Target, a bacterial DOMON-like domain-containing protein: MLVHKLREFEGLYDDEFQIQAGFSQQDVSYRLEFRLSGPLEKLLIPPKAQAPRFRDELWKRTCFEAFLGNKDSDAYWEFNFSPSRDWAIYRFKSYRERIEIDQLELIDLVIQQERYPGDLILKIDIKPKDLFKVDRVGLTTVLEHASQKTSYWALTHAREKPDFHAPESLIVSNF

Starting minibinder, 63 residues: MDEFLEEFEDYFDPEGREALEAFRYGGISADEALRMLSGHDDPDEVRFLAQLLYYAERARAEQ

In silico complex, binder last:
């Protein structure tokens, strides 16, 4: 799996924290990996949940996100993953046009979190019932700081404000 | 205000939730609430709670 360095929107935290993210598509599954490095005690990081579940609005806390789409459509999925291993999945028919439809049917979803001094690693394996081809990917992270400030990290930032949904930010071939 | 602490109740086990409630409603300090978790086996939960309680305590003092 190729990993990429995420960039903080304003560049204010790049000397303090590093975030690497990767995506790979297998024959029947997607794999995601996020590694956050730095002084984790300066962040508000949710502890592991007793029973991980769907939880709405995970982006209000420290949260790792993937946007999965296809070049032949404006539609895409947003995946949110908490350090607690709670998760959320949203469907969009086009830029920020959310659809309240059936959730992506999953055969399996496994979220593994490893936490060390100075490192937090999140590994996600997603096995959907109906695998769709992905050739547009956004990888992003929201960090909630103990100072109550929020920082926004992405592969690229294309707008004047942090905007993880921007079509220009969903990049890639060669994942 | 302590109202924002309601958003975090679901992150804690019963022992952590009891400490959070004692801080919110029991008139004790953040330090006193955290002492209720002496010997707690999840240091990440304790750290997370401490960060929240000290922030809330500071906010109370500025009122």
């Amino acid at each position: 799996m190729l990993v990429h360095k995420l960039r903080e929107f304003e560049g204010l935290y790049d000397d303090e924290f590093q975030i690497q993210a990767g995506f790979s598509q297998q024959d029947v599954s997607y794999r995601l990996e996020f590694r956050l490095s730095g002084p984790l005690e300066k962040l508000l990081i949710p502890p592991k949940a007793q029973a991980p579940r769907f939880r709405d609005e995970l982006w209000k806390r420290t949260c790792f996100e993937a946007f999965l789409g296809n070049k032949d459509s404006d539609a895409y999925w947003e995946f949110n993953f908490s350090p607690s291993r709670d998760w959320a999945i949203y469907r969009f028919k086009s830029y920020r046009e959310r659809i309240e439809i059936d959730q992506l049917e999953l055969i399996d979803l496994v979220i593994q979190q490893e936490r060390y001094p100075g490192d937090l690693i999140l590994k996600i394996d997603i096995k959907p019932k109906d695998l769709f081809k992905v050739d547009r990917v956004g990888l992003t992270t929201v960090l909630e700081h103990a100072s109550q400030k929020t920082s926004y990290w992405a592969l690229t930032h294309a707008r004047e404000k942090p905007d993880f949904h921007a079509p220009e930010s969903l990049i890639v071939s060669n994942f | 205000m302590d109202e924002f602490l309601e958003e975090f109740e679901d992150y804690f086990d019963p022992e952590g939730r009891e400490a959070l409630e004692a801080f919110r409603y029991g008139g004790i300090s953040a330090d006193e609430a955290l002492r209720m978790l002496s010997g707690h086996d999840d240091p990440d939960e304790v750290r997370f709670l401490a960060q929240l309680l000290y922030y809330a305590e500071r906010a109370r003092a500025e009122q």

The site centred on a nonpolar target loop running from Leu43 through Leu44, Ile45 and Pro46 to Pro47. Around it lay polar target residues, including Glu41, Arg55, Arg61, Arg115, Glu144 and Gln148. The binder presented its first and fourth helices to this surface. All structures and binding effects were computed rather than measured. Each round made replacements in the template, the best design up to that point.

## Round 1: Tyr11Arg and Asp44Ser

Binder Tyr11 rested against target Pro46, Pro47 and Arg55, while binder Asp44 formed a salt bridge with target Arg115. With Tyr11Arg and Asp44Ser, predicted association was strongly disfavored relative to the starting design. No reliable binding geometry emerged. Placing a cation near target arginines and removing an ion pair could both have hurt, but their effects were not separated.

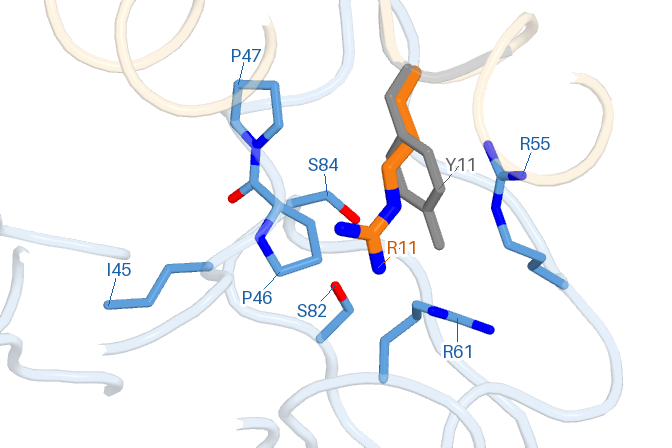
Tyr11Arg laid onto the earlier pose, with the old side chain gray, the new one orange, and target residues, including Pro46, Pro47 and Arg55, blue. Each close-up shows one of several predicted models, with close polar atoms joined by dashes; a bond that most other predictions lack is treated as absent in the text.

## Round 2: Phe8Tyr

Binder Phe8 lay against target Arg61. With Phe8Tyr, predicted affinity increased greatly, and the variant became the template. Tyrosine touched both Arg61 and Glu144 of the target and hydrogen-bonded to each. The added hydroxyl probably anchored the ring between these charged groups, outweighing two losses elsewhere: the salt bridge from binder Asp10 to target Arg53, and the contact of binder Tyr11 with target Pro47.

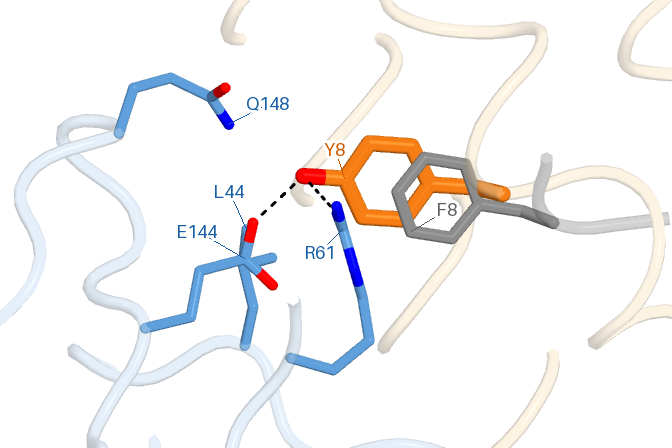
Phe8Tyr beside target Arg61 and Glu144.

## Round 3: Tyr55Ile

In the template, binder Tyr55 touched target Ser147 and Gln148. The Tyr55Ile variant was expected to bind more tightly, and it was carried forward. Isoleucine kept the contact with target Gln148 and reached target Leu44. A compact, branched hydrocarbon may have fitted this edge of the nonpolar loop better than a phenol ring.

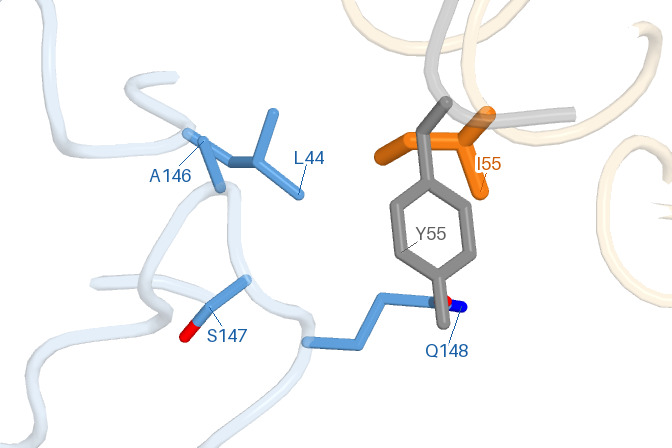
Tyr55Ile among target Leu44, Ser147 and Gln148.

## Round 4: Glu7Gln and Asp10Gly

Binder Glu7 formed a salt bridge with target Arg61, and binder Asp10 made a backbone hydrogen bond to target Arg55. Given Glu7Gln and Asp10Gly, modelled binding stayed about level, so the template was kept. Glutamine hydrogen-bonded to target Arg61, and glycine preserved the backbone bond. Neither negative charge seemed essential while those links remained.

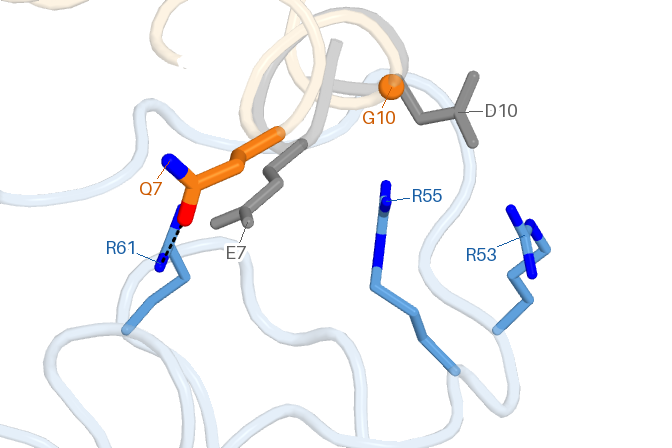
Glu7Gln and Asp10Gly with target Arg53, Arg55 and Arg61.

## Round 5: Phe48Trp

Binder Phe48 covered the target loop from Leu44 to Pro47. For Phe48Trp, the prediction was that binding went down, and phenylalanine stayed. Tryptophan touched the same residues, so the contacts alone did not explain the loss. Its larger ring system may have sat less comfortably against a loop stiffened by prolines.

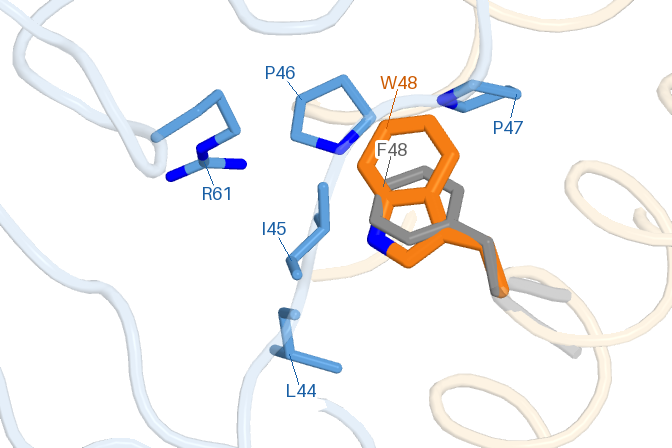
Phe48Trp against target Leu44, Ile45, Pro46 and Pro47.

## Round 6: Asp13Ser and Arg47Leu

Asp13, in a binder loop, had no persistent partner on the target, whereas binder Arg47 stood close to the like charge of target Arg115. With Asp13Ser and Arg47Leu, predicted association was favored over the template, and both were adopted. Serine also lacked a lasting contact, while leucine settled against target Glu41. Relief of charge repulsion was the likeliest reason, although neither replacement was tested alone.

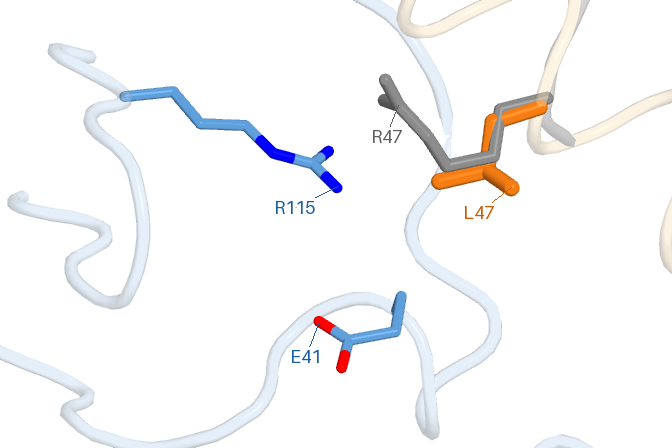
Arg47Leu near target Glu41 and Arg115.

## Round 7: Glu62Gln

Glu62, near the end of the binder's fourth helix, made no sustained contact with the target. With Glu62Gln, computed affinity roughly matched that of the template, which was retained. Glutamine was equally unengaged, suggesting that charge here mattered little to recognition.

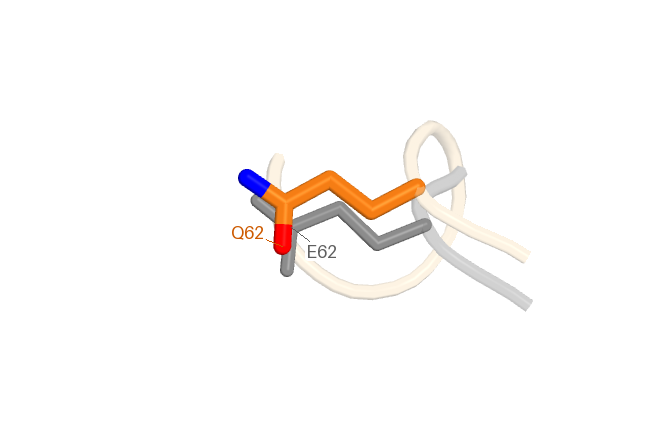
Glu62Gln, with no target residue near enough to be drawn.

## Round 8: Ile55Val

Binder Ile55 leaned on target Gln148 in the current template. The Ile55Val variant was expected to bind more weakly and was set aside. Valine only grazed target Ala146 and Gln148. Branched like isoleucine but one carbon smaller, it apparently lacked the reach to fill the gap.

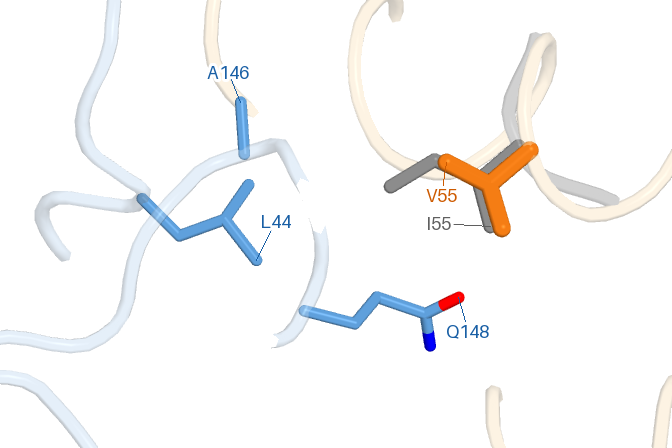
Ile55Val with target Leu44, Ala146 and Gln148.

## Round 9: Glu7Asp and Leu47Gln

Binder Glu7 paired with target Arg61, and binder Leu47 touched target Glu41. Given Glu7Asp and Leu47Gln, predicted binding held roughly steady, leaving the template unchanged. Aspartate scarcely reached target Arg61, and glutamine brushed target Leu40, Glu41 and Arg115. This tolerance suggested that the salt bridge was dispensable, and that avoiding a positive charge at position 47 mattered more than being nonpolar.

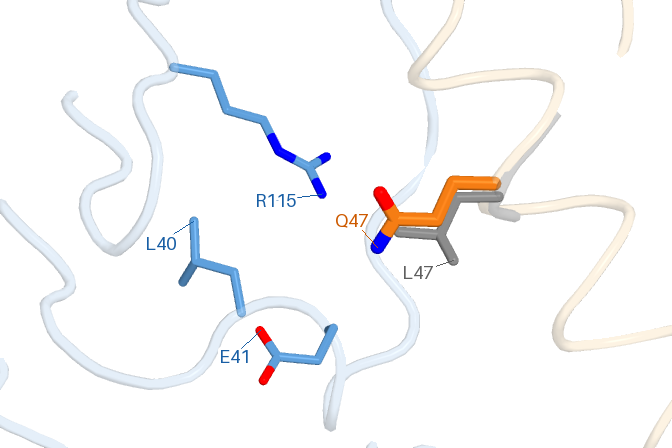
Leu47Gln near target Leu40, Glu41 and Arg115.

## Round 10: Tyr11Phe

Binder Tyr11 sat among target Pro46, Arg55 and Arg61. The prediction for Tyr11Phe was essentially flat, and tyrosine was kept. Phenylalanine preserved the same contacts, implying that the ring did the work here. At binder position 8, by contrast, the same hydroxyl had made a large difference.

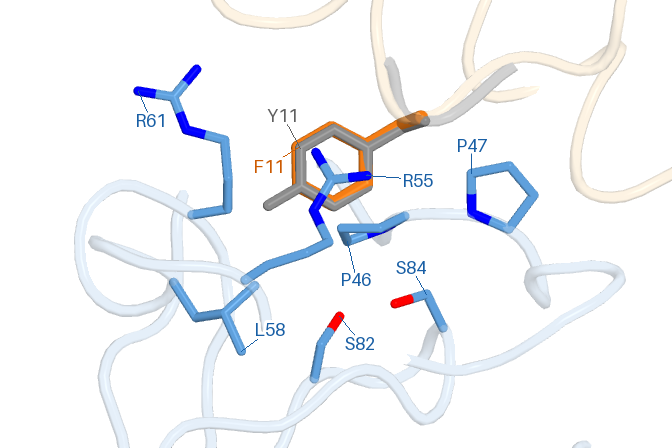
Tyr11Phe among target Pro46, Arg55 and Arg61.

## Round 11: Phe4Met

Binder Phe4 made only glancing contact with target Gln148. For the binder carrying Phe4Met, predicted association was on par with the template, and the replacement was not adopted. Methionine touched the same residue just as lightly, although binder Ile55 regained contact with target Leu44. Position 4 appeared peripheral.

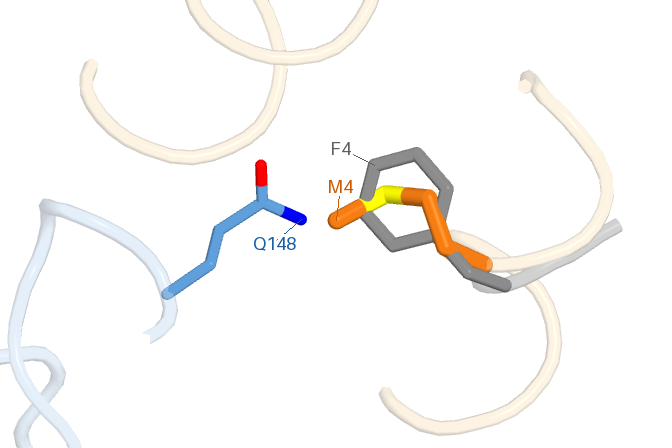
Phe4Met beside target Gln148.

## Round 12: Phe48Ile and Ile55Leu

Binder Phe48 spanned target Leu44 to Pro47, and binder Ile55 met target Gln148. With Phe48Ile and Ile55Leu, computed affinity decreased sharply, and the template stood. The binder shifted, bringing its Ile48 against target Pro47 and Arg115 and its Leu55 against target Ala146. Binder Met1 and Phe4 moved onto the nonpolar loop, while binder Tyr8 lost its hydrogen bonds to target Arg61 and Glu144. Removing the central ring may have unseated the interface, though the leucine could have contributed.

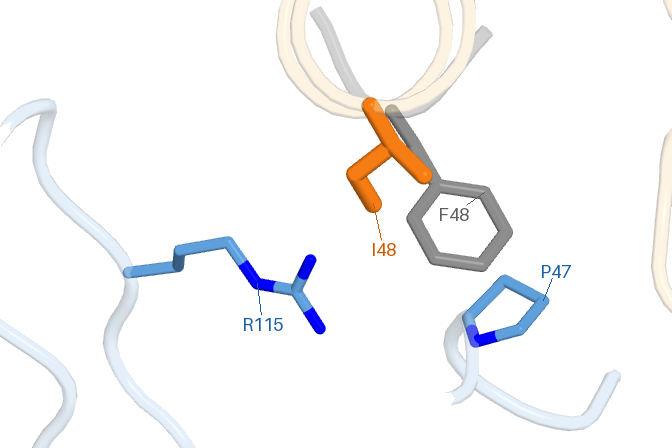
Phe48Ile near target Pro47 and Arg115, with the old binder laid onto the new pose.

## Round 13: Glu45Ile and Leu52Arg

Binder Glu45 touched target Pro47, and binder Leu52 lay against target Leu44. The variant with Glu45Ile and Leu52Arg was expected to bind far more weakly and was discarded. It could not be placed reliably on the target. Forcing a charged arginine into a contact between leucines was a plausible cause, but the change at position 45 could not be excluded.

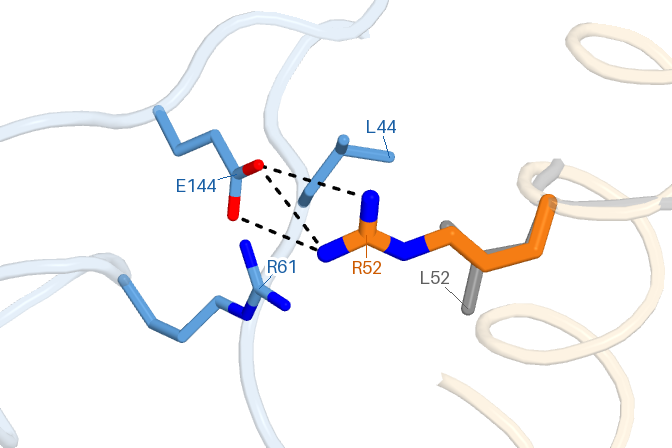
Leu52Arg with target Leu44, Arg61 and Glu144.

## Round 14: Asp10Gly

Binder Asp10 engaged target Arg55 through a backbone hydrogen bond. Given Asp10Gly alone, modelled binding stayed about level, and the template remained. The bond survived, as in round 4, consistent with an interaction that needed no side chain at this position.

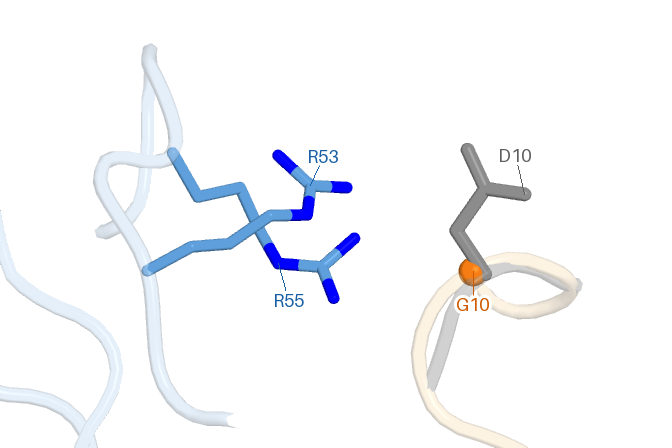
Asp10Gly near target Arg53 and Arg55.

## Round 15: Ile55Lys

Binder Ile55 rested on target Gln148. For Ile55Lys, predicted binding was down, so isoleucine was retained. Lysine still touched that glutamine, leaving no obvious explanation in the contacts. A flexible, charged chain may have cost more to immobilize and partly remove from water.

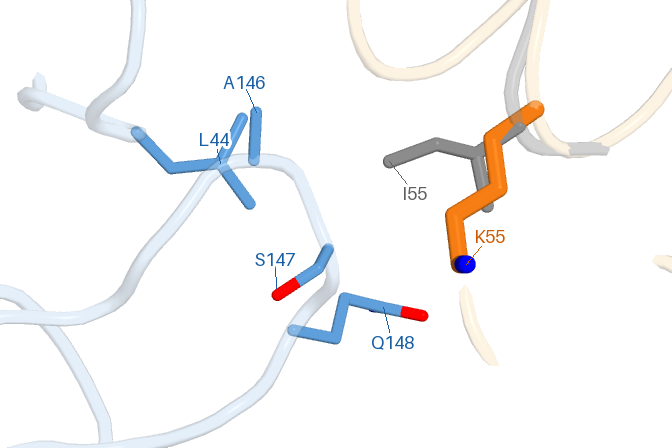
Ile55Lys among target Leu44, Ala146 and Gln148.

## Round 16: Gln51Arg

Binder Gln51 hydrogen-bonded to the target backbone at Glu41 and Leu43 and touched target Leu44. With Gln51Arg, predicted association was disfavored relative to the template, which was kept. Arginine retained the bond to target Glu41 and lay against that residue and Leu44, but lost the bond to Leu43. New contacts from binder Ile55 to target Leu44 and Ala146 did not compensate. An amide can both donate and accept hydrogen bonds, which probably suited this stretch of backbone better than arginine's donors alone.

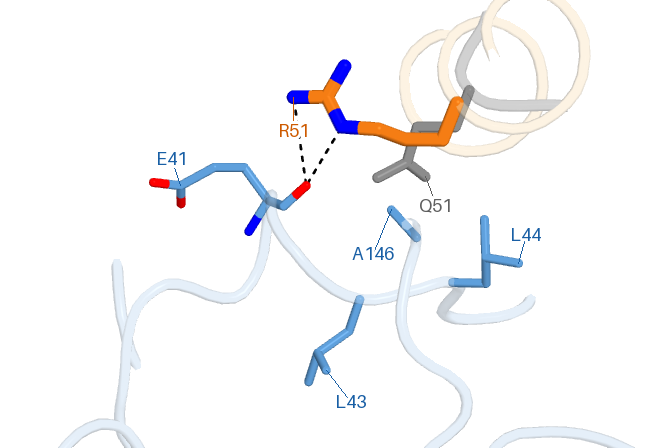
Gln51Arg beside target Glu41, Leu43 and Leu44.

## Round 17: Tyr11Thr

Binder Tyr11 contacted target Pro46, Arg55 and Arg61. With Tyr11Thr, predicted affinity fell far below that of the template, and tyrosine stayed. Threonine touched target Pro47 and Ala49 and hydrogen-bonded to target Arg55. Contacts changed along the first helix: binder Tyr8 lost target Glu144, and binder Asp10 exchanged its backbone bond to target Arg55 for a salt bridge with target Arg53. Since phenylalanine had been tolerated, an aromatic ring here probably helped hold the helix in position.

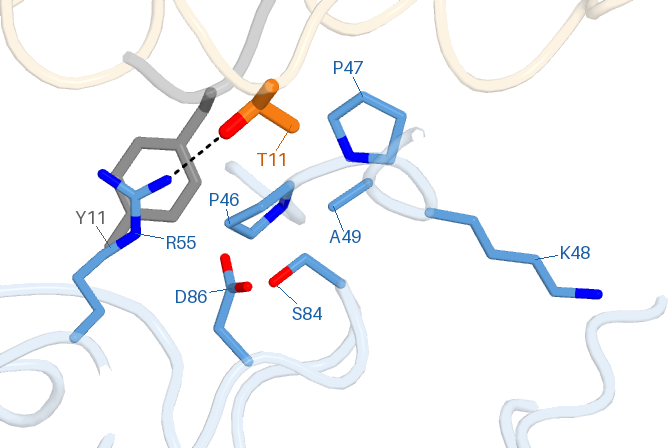
Tyr11Thr with target Pro46, Pro47, Ala49 and Arg55.

## Round 18: Leu52Phe

Binder Leu52 nestled against target Leu44. Given Leu52Phe, modelled binding dropped steeply, and the replacement was rejected. Phenylalanine found no stable target contact, binder Tyr8 no longer lay against target Glu144, and binder Asp10 lost its backbone bond to target Arg55. Nonpolar character alone seemed insufficient, as the rigid ring probably could not occupy the space that leucine filled.

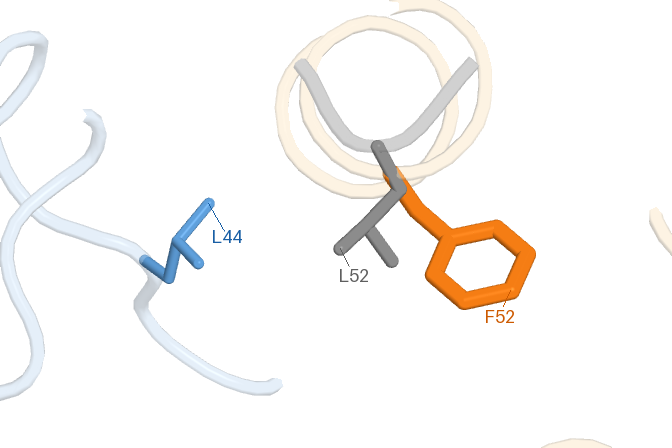
Leu52Phe near target Leu44.

## The resulting design

The best design came from round 6 and carried Phe8Tyr, Asp13Ser, Arg47Leu and Tyr55Ile. It was predicted to bind far better than the starting design, with a confidently modelled interface.

Final sequence: MDEFLEEYEDYFSPEGREALEAFRYGGISADEALRMLSGHDDPDEVLFLAQLLYIAERARAEQ

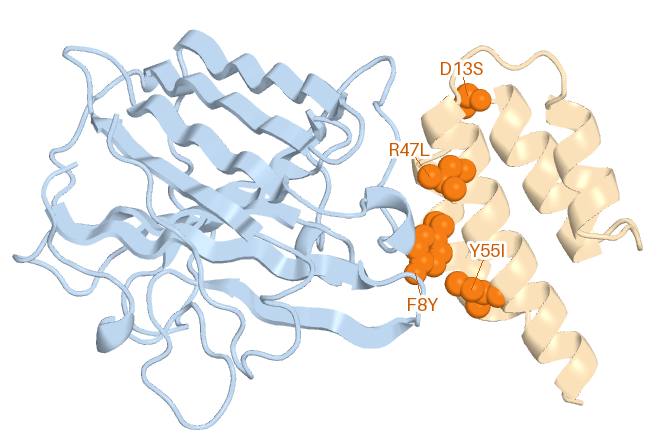
The whole final complex, with the target pale blue, the binder pale orange, and side chains that differ from the start as orange spheres.

## What the target preferred

On the binder's first helix, the predictions favored tyrosine at position 8, bonded to target Arg61 and Glu144, and an aromatic ring at position 11, with or without a hydroxyl. On the fourth helix, they favored Phe48 across the target's nonpolar loop, Gln51 bonded to the target backbone, Leu52 against target Leu44, and Ile55 beside target Gln148. An uncharged residue appeared preferable at binder position 47, near target Arg115. Binder positions 4, 7, 10 and 62 tolerated the replacements tried.

The predictions disfavored threonine at binder position 11, tryptophan at 48, arginine at 51, phenylalanine at 52, and tyrosine, valine or lysine at 55. Binder Asp44 and Glu45 were changed only in pairs that fared poorly, so their own contributions remained uncertain. Every variant that introduced arginine or lysine lost ground, although some carried a second replacement. Overall, the predictions favored closely sized nonpolar side chains and well-placed neutral hydrogen-bonding groups, without added positive charge.